Substitutions in a minibinder against a bacterial DUF2442 protein

The target was a bacterial protein containing a DUF2442 domain, and the sequence used may be just one domain of it. Its site consisted mostly of helices and loops, including the acidic C-terminal tail.

Target sequence: MLSPHVVELEVQEPYKLWLRFDDGITGIVDLSDSAALGGVFAAWTDQDFWRSAHIVADSGAVAWGDGTEVDVCPQSLYLDVTGQSFDELSSEDLPAIAD

Starting binder, 84 residues: SKKYRKKLHEKVMELGRFIMKYGKLLPSKVTQRYFELAVKALKEGMTEEIKEEFRELKEKIKERLKFVPEGIKELEKIIKELLQ

Structure prediction before any mutation:
Amino acid sequence: MLSPHVVELEVQEPYKLWLRFDDGITGIVDLSDSAALGGVFAAWTDQDFWRSAHIVADSGAVAWGDGTEVDVCPQSLYLDVTGQSFDELSSEDLPAIAD
Amino acid sequence: SKKYRKKLHEKVMELGRFIMKYGKLLPSKVTQRYFELAVKALKEGMTEEIKEEFRELKEKIKERLKFVPEGIKELEKIIKELLQ
Repeated sequence: MLSPHVVELEVQEPYKLWLRFDDGITGIVDLSDSAALGGVFAAWTDQDFWRSAHIVADSGAVAWGDGTEVDVCPQSLYLDVTGQSFDELSSEDLPAIAD
Repeated sequence: SKKYRKKLHEKVMELGRFIMKYGKLLPSKVTQRYFELAVKALKEGMTEEIKEEFRELKEKIKERLKFVPEGIKELEKIIKELLQ
């Protein structure tokens, strides 16, 4: 699935999201390692900001606040939930060149 | 040539794996742009216009990864090899 979309979201603490994708797959992602890196993700230490997580309908991404500064792409979340490789995710759109 | 296209595909995929490795830190626009450029490059080859578009993508990634110097070093190597 090239462009998975998050279609259901439950904010959990600390720094976890339960997700459902448009293909029915569900799982929990842990963003605590990302939060620890700081930068724009330091905002997640504010609990109200963390709880502002919401689905961006067009892209299927998850965003926080007004959605302009902090988001996570649905592909990264999908790979984390499924354990698939990028190669598996992208195989239809970026097919390998046969020998 | 087929060898050229195969090598190009390998370098494009290496960038994609890098982007997913850091994907929880990168804006969704970056992933979207990568796919657009990857498809374009594999279809058309690495034209000078497409090379410049990859340089622009690199700068957007570097801005987000300012606090991850090992990631910046890896990105610079990948993009350098992709644009060769």

None of these binders was made or assayed; all structures and binding effects were computed. Each step was compared with the current lead, the best design up to that point.

Step 1. The substitution p.Leu25Phe changed a helix 1 leucine that rested against target Ser34, Leu37 and Phe41. Its predicted effect on binding was neutral, and it was not kept. Phenylalanine met the same three residues, so this largely hydrophobic patch seemed to accept either side chain.

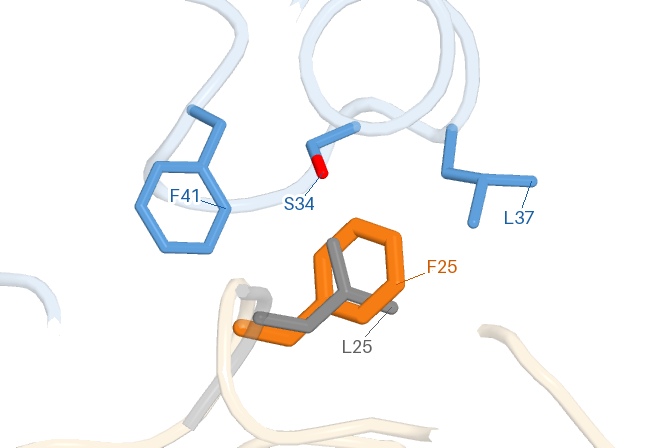
The p.Leu25Phe substitution beside target Ser34, Leu37 and Phe41, with the old side chain gray, the new one orange and target residues blue. Throughout, dashed lines are the polar contacts of just the one model drawn; the description keeps to bonds found in a majority of the models.

Step 2. This step combined p.Arg17His in helix 1 with p.Ala38Val in helix 2. Arginine had touched target Phe86 and formed a salt bridge with Asp87; alanine had touched target Leu94. The pair was flagged as probably far looser than the current lead, and dropped. Valine still met Leu94, but histidine offered Asp87 only a hydrogen bond. Binder Lys6 also lost its salt bridge to target Asp99, and binder His9 its hydrogen bonds to the tail backbone. Either substitution could have disturbed this polar network.

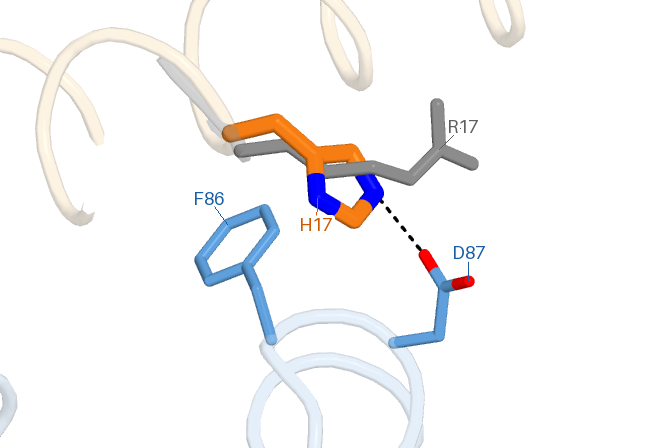
The p.Arg17His substitution with target Phe86 and Asp87.

Step 3. Here p.Lys24Phe in helix 1 accompanied p.Phe35Leu in helix 2. Lysine had contacted target Leu31 and Val72, with a salt bridge to Asp80 and a backbone hydrogen bond to Ser76. Phenylalanine had touched target Gln75, Phe86, Ser90 and Leu94. In silico, the pair raised affinity, and this design became the current lead. Binder Phe24 lay against target Leu31, Val72, Ser76, Leu77 and Asp80, while binder Leu35 met target Leu2 and Gln75. Filling a mostly hydrophobic pocket may have outweighed the lost salt bridge, although neither substitution was tried alone.

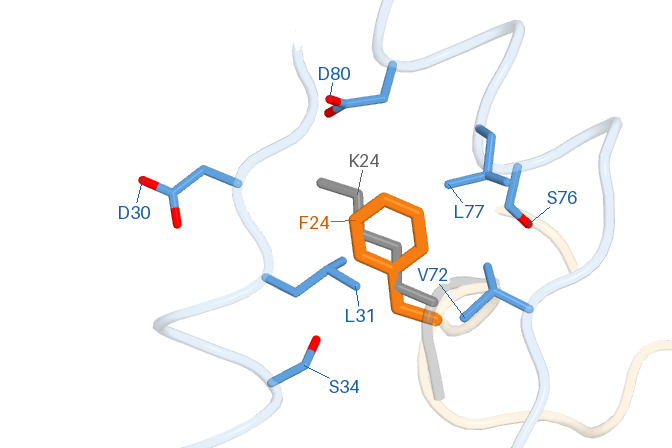
The p.Lys24Phe substitution among target Leu31, Val72, Ser76, Leu77 and Asp80.

Step 4. In helix 1, p.Arg5Tyr replaced an arginine lying against target Ile97. Through this substitution the binder was modified, but its predicted affinity held steady, so the lead stayed. Tyrosine found no lasting partner, suggesting that the Ile97 contact was dispensable.

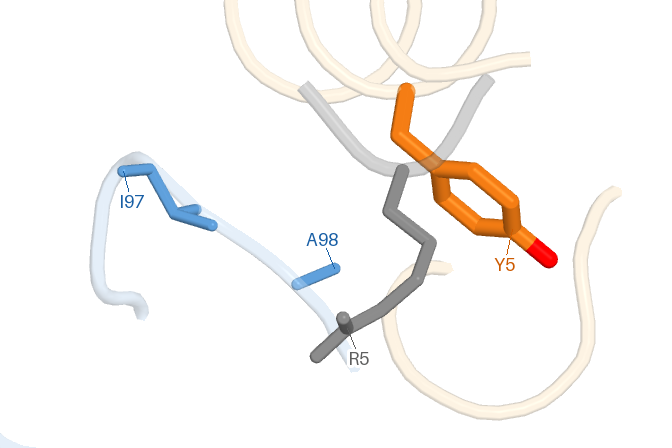
The p.Arg5Tyr substitution near target Ile97 and Ala98.

Step 5. The same arginine beside target Ile97 underwent p.Arg5Asp. The computed verdict was detrimental, and the variant was discarded. Aspartate made no sustained contact, binder Lys2 let go of target Asp99, and binder Lys6 left Ile97, though binder Tyr4 reached the tail. Since tyrosine had been tolerated, the likely problem was adding negative charge near an acidic tail.

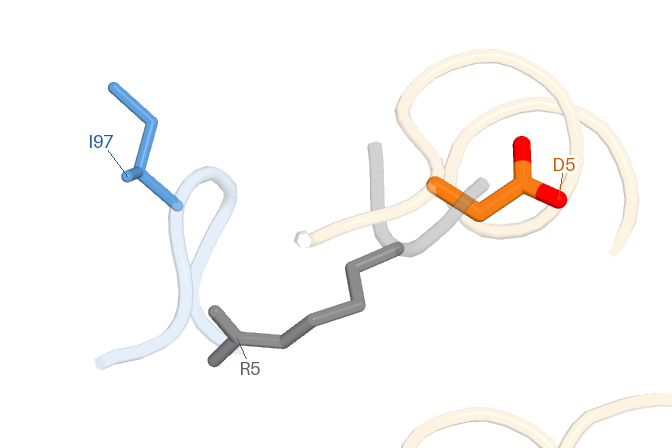
The p.Arg5Asp substitution near target Ile97.

Step 6. The substitution p.Ala38Tyr enlarged the helix 2 alanine facing target Leu94. Following it, the binder was expected to bind less tightly, and alanine was retained. Tyrosine still touched Leu94, and new contacts appeared elsewhere, but binder Lys2 and Lys6 lost their polar links to target Asp99. The bulky ring may have shifted the tail.

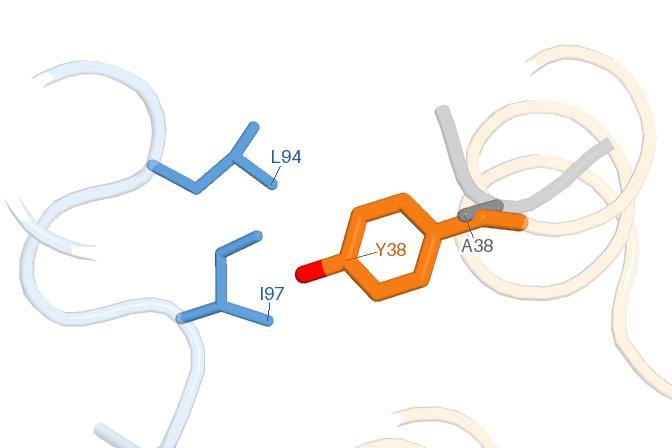
The p.Ala38Tyr substitution with target Leu94 and Ile97.

Step 7. This step paired p.Arg17Glu in helix 1 with p.Leu42Ala in helix 2. Arginine had engaged target Phe86 and Asp87, and leucine had touched target Leu94. The predicted effect was strongly negative, and neither was kept. Glutamate stayed against Phe86 but could not form the Asp87 salt bridge, while alanine fell short of Leu94. Several polar links to the tail also disappeared. Charge reversal and lost hydrophobic contact were both plausible causes.

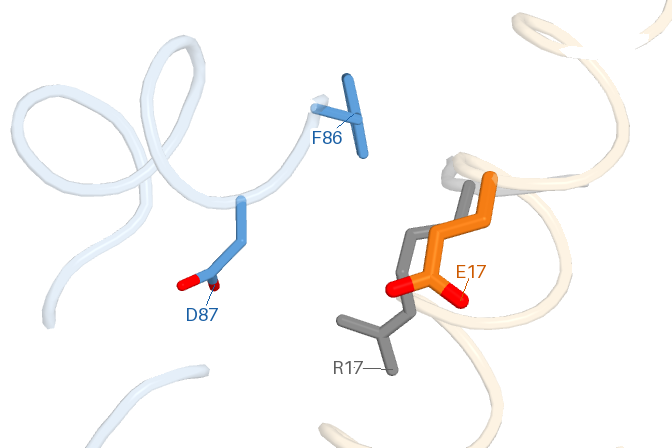
The p.Arg17Glu substitution with target Phe86 and Asp87.

Step 8. In helix 2, p.Ser28Thr changed a serine that touched target Cys73 and hydrogen-bonded to Asp71 through both backbone and side chain. It was flagged as probably indistinguishable in affinity from the lead, and set aside. Threonine preserved those interactions, reached target Ala61 and added a hydrogen bond to the Cys73 backbone. The extra contacts brought no evident benefit.

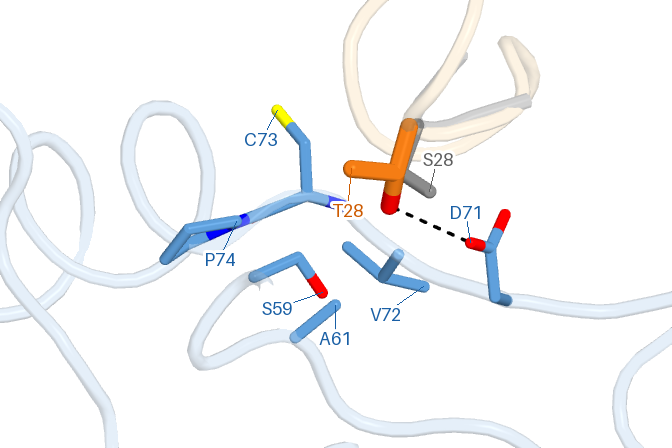
The p.Ser28Thr substitution near target Ala61, Asp71 and Cys73.

Step 9. Helix 1 received p.Lys2Arg and p.Phe24Asp. Lysine had touched target Asp99 and bonded to its backbone; phenylalanine had filled the target pocket around Leu31, Val72 and Leu77. In silico, the pair lowered affinity, leaving the lead unchanged. Arginine reproduced the lysine contacts. Aspartate hydrogen-bonded to target Ser76 but lost Val72 and Leu77 and sat near the like-charged Asp80, making it the likelier cause.

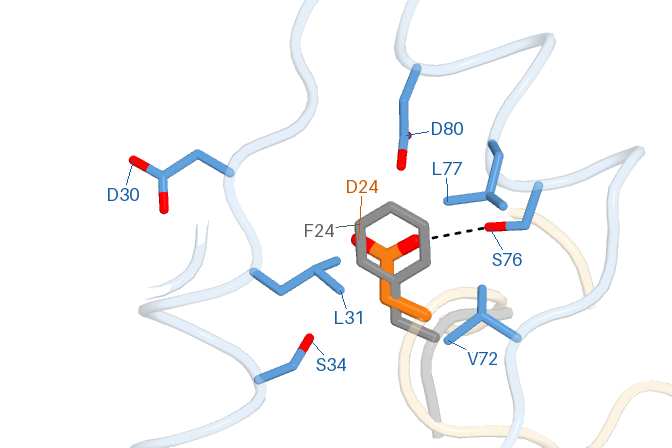
The p.Phe24Asp substitution among target Leu31, Val72, Ser76, Leu77 and Asp80.

Step 10. The substitutions p.His9Lys and p.Phe24Pro also fell in helix 1. Histidine had hydrogen-bonded to the backbone of target Leu94 and Pro95 and rested against Pro95 and Ala96; phenylalanine had occupied the Leu31 pocket. With these changes, predicted affinity fell sharply, and both were dropped. Lysine only grazed Pro95, proline retained just Leu31, and binder Lys6 lost its salt bridge. Two anchors appeared weakened at once, and proline, lacking a backbone amide hydrogen, may also have strained the helix.

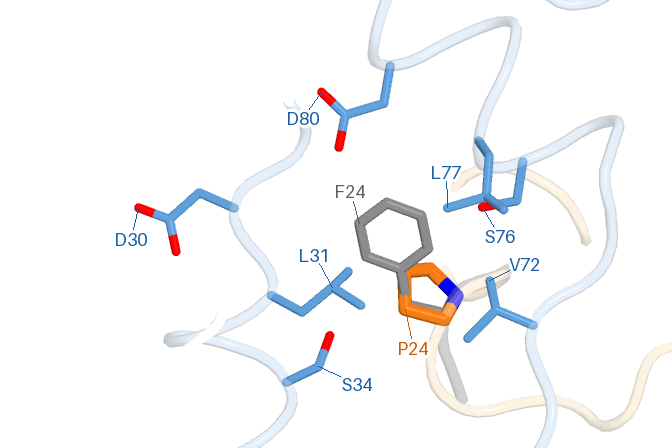
The p.Phe24Pro substitution among target Leu31, Val72, Ser76, Leu77 and Asp80.

Step 11. Next, p.Lys6Glu in helix 1 came with p.Gln32Leu in helix 2. Lysine had touched target Ile97 and formed a salt bridge with Asp99, whereas glutamine had only brushed target Ser59. The computed verdict was detrimental, so the lead stood. Glutamate placed a negative charge near Asp99, binder Lys2 lost its hydrogen bond there, and leucine found no stable partner. Repulsion was the more plausible explanation, though it was not isolated.

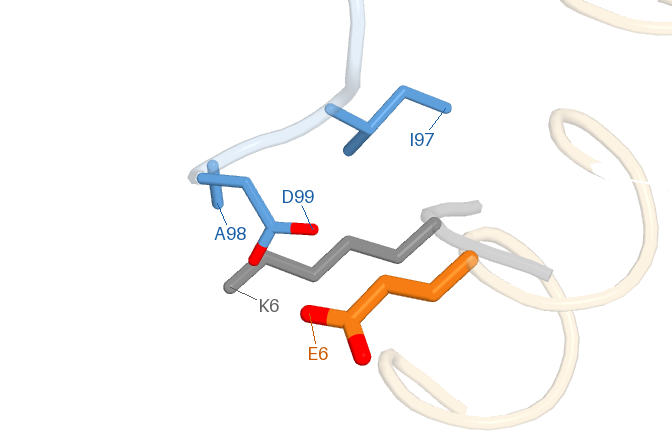
The p.Lys6Glu substitution beside target Ile97, Ala98 and Asp99.

Step 12. This step joined p.Phe24Trp in helix 1 to p.Val39Glu in helix 2. Phenylalanine had sat in the Leu31 pocket, and valine had lightly touched target Asp93 and Leu94. Following these substitutions, the binder was expected to bind less tightly, and neither was adopted. Tryptophan met the same residues as phenylalanine, and glutamate only skimmed Leu94. The contacts did not settle the cause; an oversized ring or added charge near Asp93 was possible.

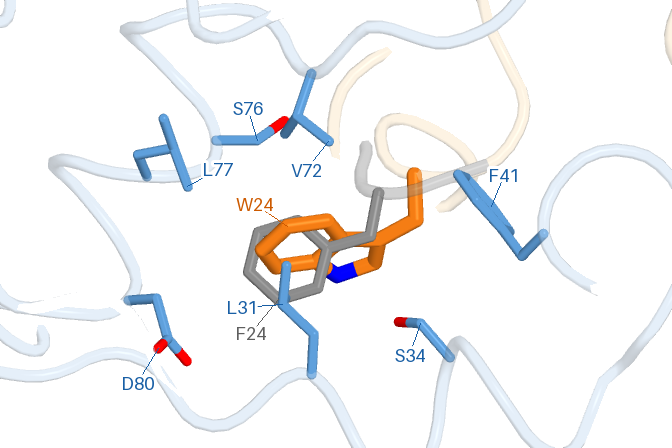
The p.Phe24Trp substitution among target Leu31, Val72, Ser76, Leu77 and Asp80.

Step 13. In helix 2, p.Thr31Glu replaced a threonine resting against target Cys73. The predicted effect was negative, and threonine stayed. Glutamate kept that contact and gained a hydrogen bond to target Ser76, so the contacts did not explain the decline. Partly burying a carboxylate may have cost more than the bond returned.

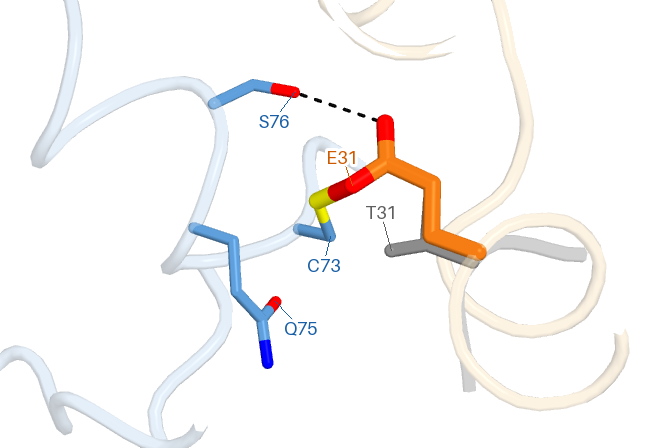
The p.Thr31Glu substitution with target Cys73, Gln75 and Ser76.

Step 14. The substitution p.Met13Ala shortened a helix 1 methionine that lay against target Phe86, Asp87 and Leu94. It was flagged as probably looser than the lead, and rejected. Alanine scarcely reached Phe86 and Asp87 and missed Leu94, suggesting that a long nonpolar side chain was needed to span the two hydrophobic residues.

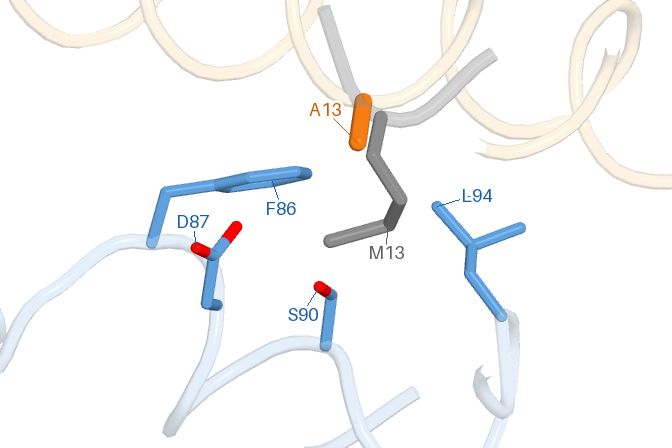
The p.Met13Ala substitution near target Phe86, Asp87, Ser90 and Leu94.

Step 15. Near the start of helix 1, p.Lys2Asn replaced the lysine that touched target Asp99 and bonded to its backbone. In silico, affinity was essentially unaltered, and the lead was retained. Asparagine bonded to the backbone of target Ala98 instead, so a neutral polar residue apparently sufficed.

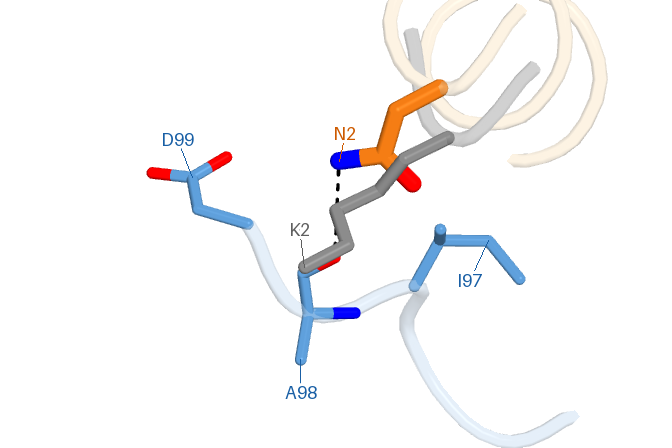
The p.Lys2Asn substitution beside target Ile97, Ala98 and Asp99.

Step 16. The helix 2 serine that hydrogen-bonded to target Asp71 and touched Cys73 underwent p.Ser28Asn. Through this substitution predicted affinity rose, and the variant became the current lead. Asparagine kept the backbone bond to Asp71, gave up the side-chain bond, and rested against target Ala61 and Cys73. Elsewhere, binder Gln32 gained a hydrogen bond to target Gln75, and binder Leu35 reached target Phe86. Threonine had also reached Ala61 without benefit, so better seating of helix 2 was the likelier reason.

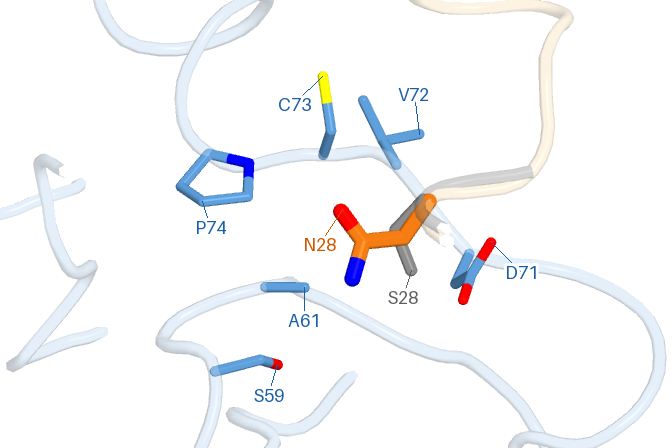
The p.Ser28Asn substitution near target Ala61, Asp71 and Cys73.

Step 17. Helix 1 received p.Lys2Glu and p.Met13Glu. In this lead, lysine had contacted target Ile97, Ala98 and Asp99, and methionine had touched target Phe86, Asp87 and Leu94. The computed verdict was severely detrimental, and both were discarded. Binder Glu2 lost the hydrogen bonds to the tail. Binder Glu13 bonded to target Ser90 but surrendered the hydrophobic contacts and sat near Asp87, and the Lys6 salt bridge vanished. Repulsion and lost packing probably both contributed.

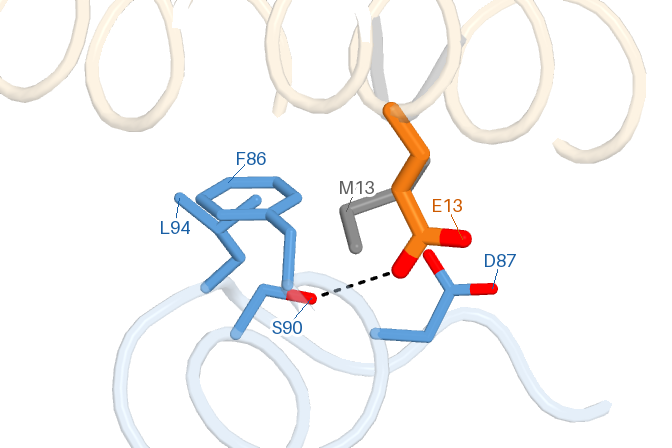
The p.Met13Glu substitution near target Phe86, Asp87, Ser90 and Leu94.

Step 18. In a binder loop, p.Phe67Lys replaced a phenylalanine lying against target Gly39. Following it, the binder was expected to bind about as tightly as the lead, which was kept. Lysine only brushed target Leu37 and Gly39, suggesting that the ring had contributed little.

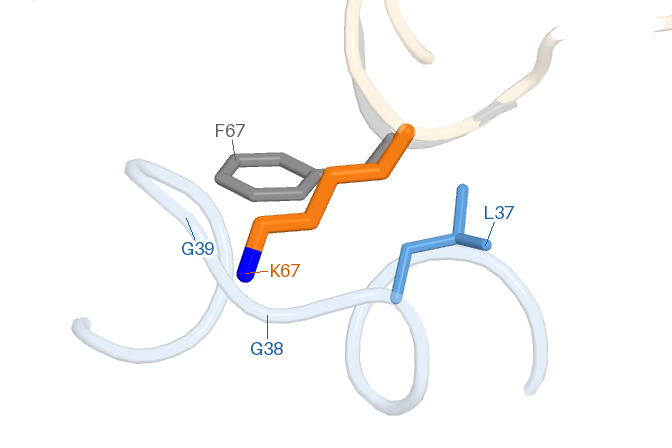
The p.Phe67Lys substitution near target Leu37, Gly38 and Gly39.

Step 19. The substitution p.Gln84Ser changed the binder's C-terminal residue, which had no persistent target contact. Its predicted effect was neutral, and it was not carried forward. Serine likewise stayed clear of the target, consistent with a position outside the interface.

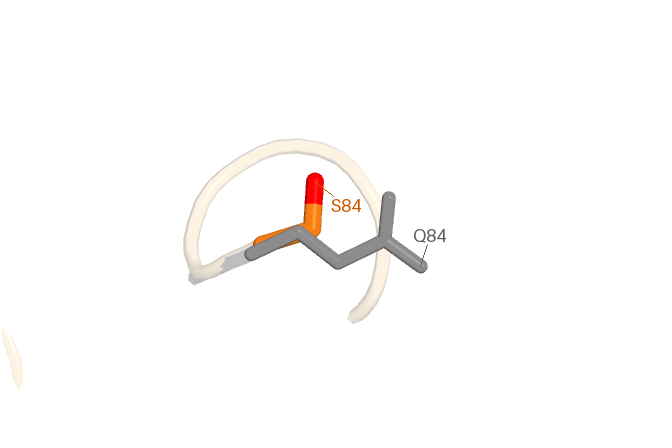
The p.Gln84Ser substitution, with no target residue close enough to be drawn.

The best design overall came from step 16 and carried p.Lys24Phe, p.Ser28Asn and p.Phe35Leu. It was predicted to bind far better than the starting design, with a confidently modelled interface.

Final binder: SKKYRKKLHEKVMELGRFIMKYGFLLPNKVTQRYLELAVKALKEGMTEEIKEEFRELKEKIKERLKFVPEGIKELEKIIKELLQ

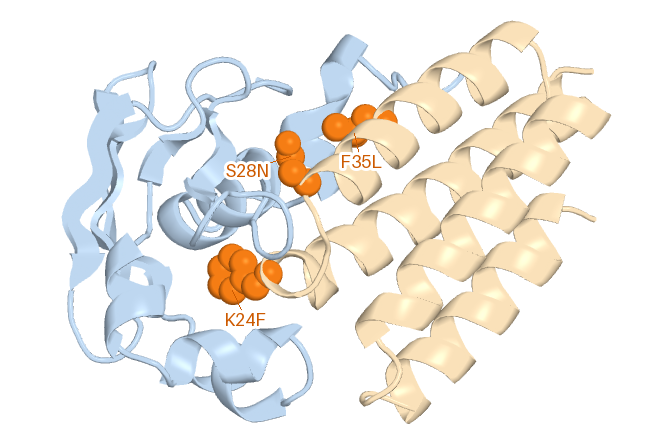
The whole final complex, with the target pale blue, the binder pale orange and side chains that differ from the start as orange spheres.

For this target, the predictions favored hydrophobic anchors flanked by polar and positive residues. Binder Phe24, introduced together with Leu35, suited the target pocket of Leu31, Val72 and Leu77. Binder position 13 needed a long nonpolar side chain across target Phe86 and Leu94, and position 25 accepted leucine or phenylalanine. Asparagine was preferred at binder position 28, beside target Asp71 and Cys73, and small alanine at position 38, facing Leu94. The best design also kept salt bridges from binder Lys6 to target Asp99 and from binder Arg17 to target Asp87, with binder His9 holding the tail backbone, although these three were changed only in paired substitutions.

The predictions argued against bulk at binder position 38, a short side chain at 13, and acidic residues at 5 and 31. Paired substitutions also cast doubt on acids at binder positions 2, 6, 13, 17, 24 and 39, all near target aspartates, and on proline or tryptophan at 24. Binder positions 2, 5, 67 and 84 each tolerated a non-acidic replacement, without predicted gain.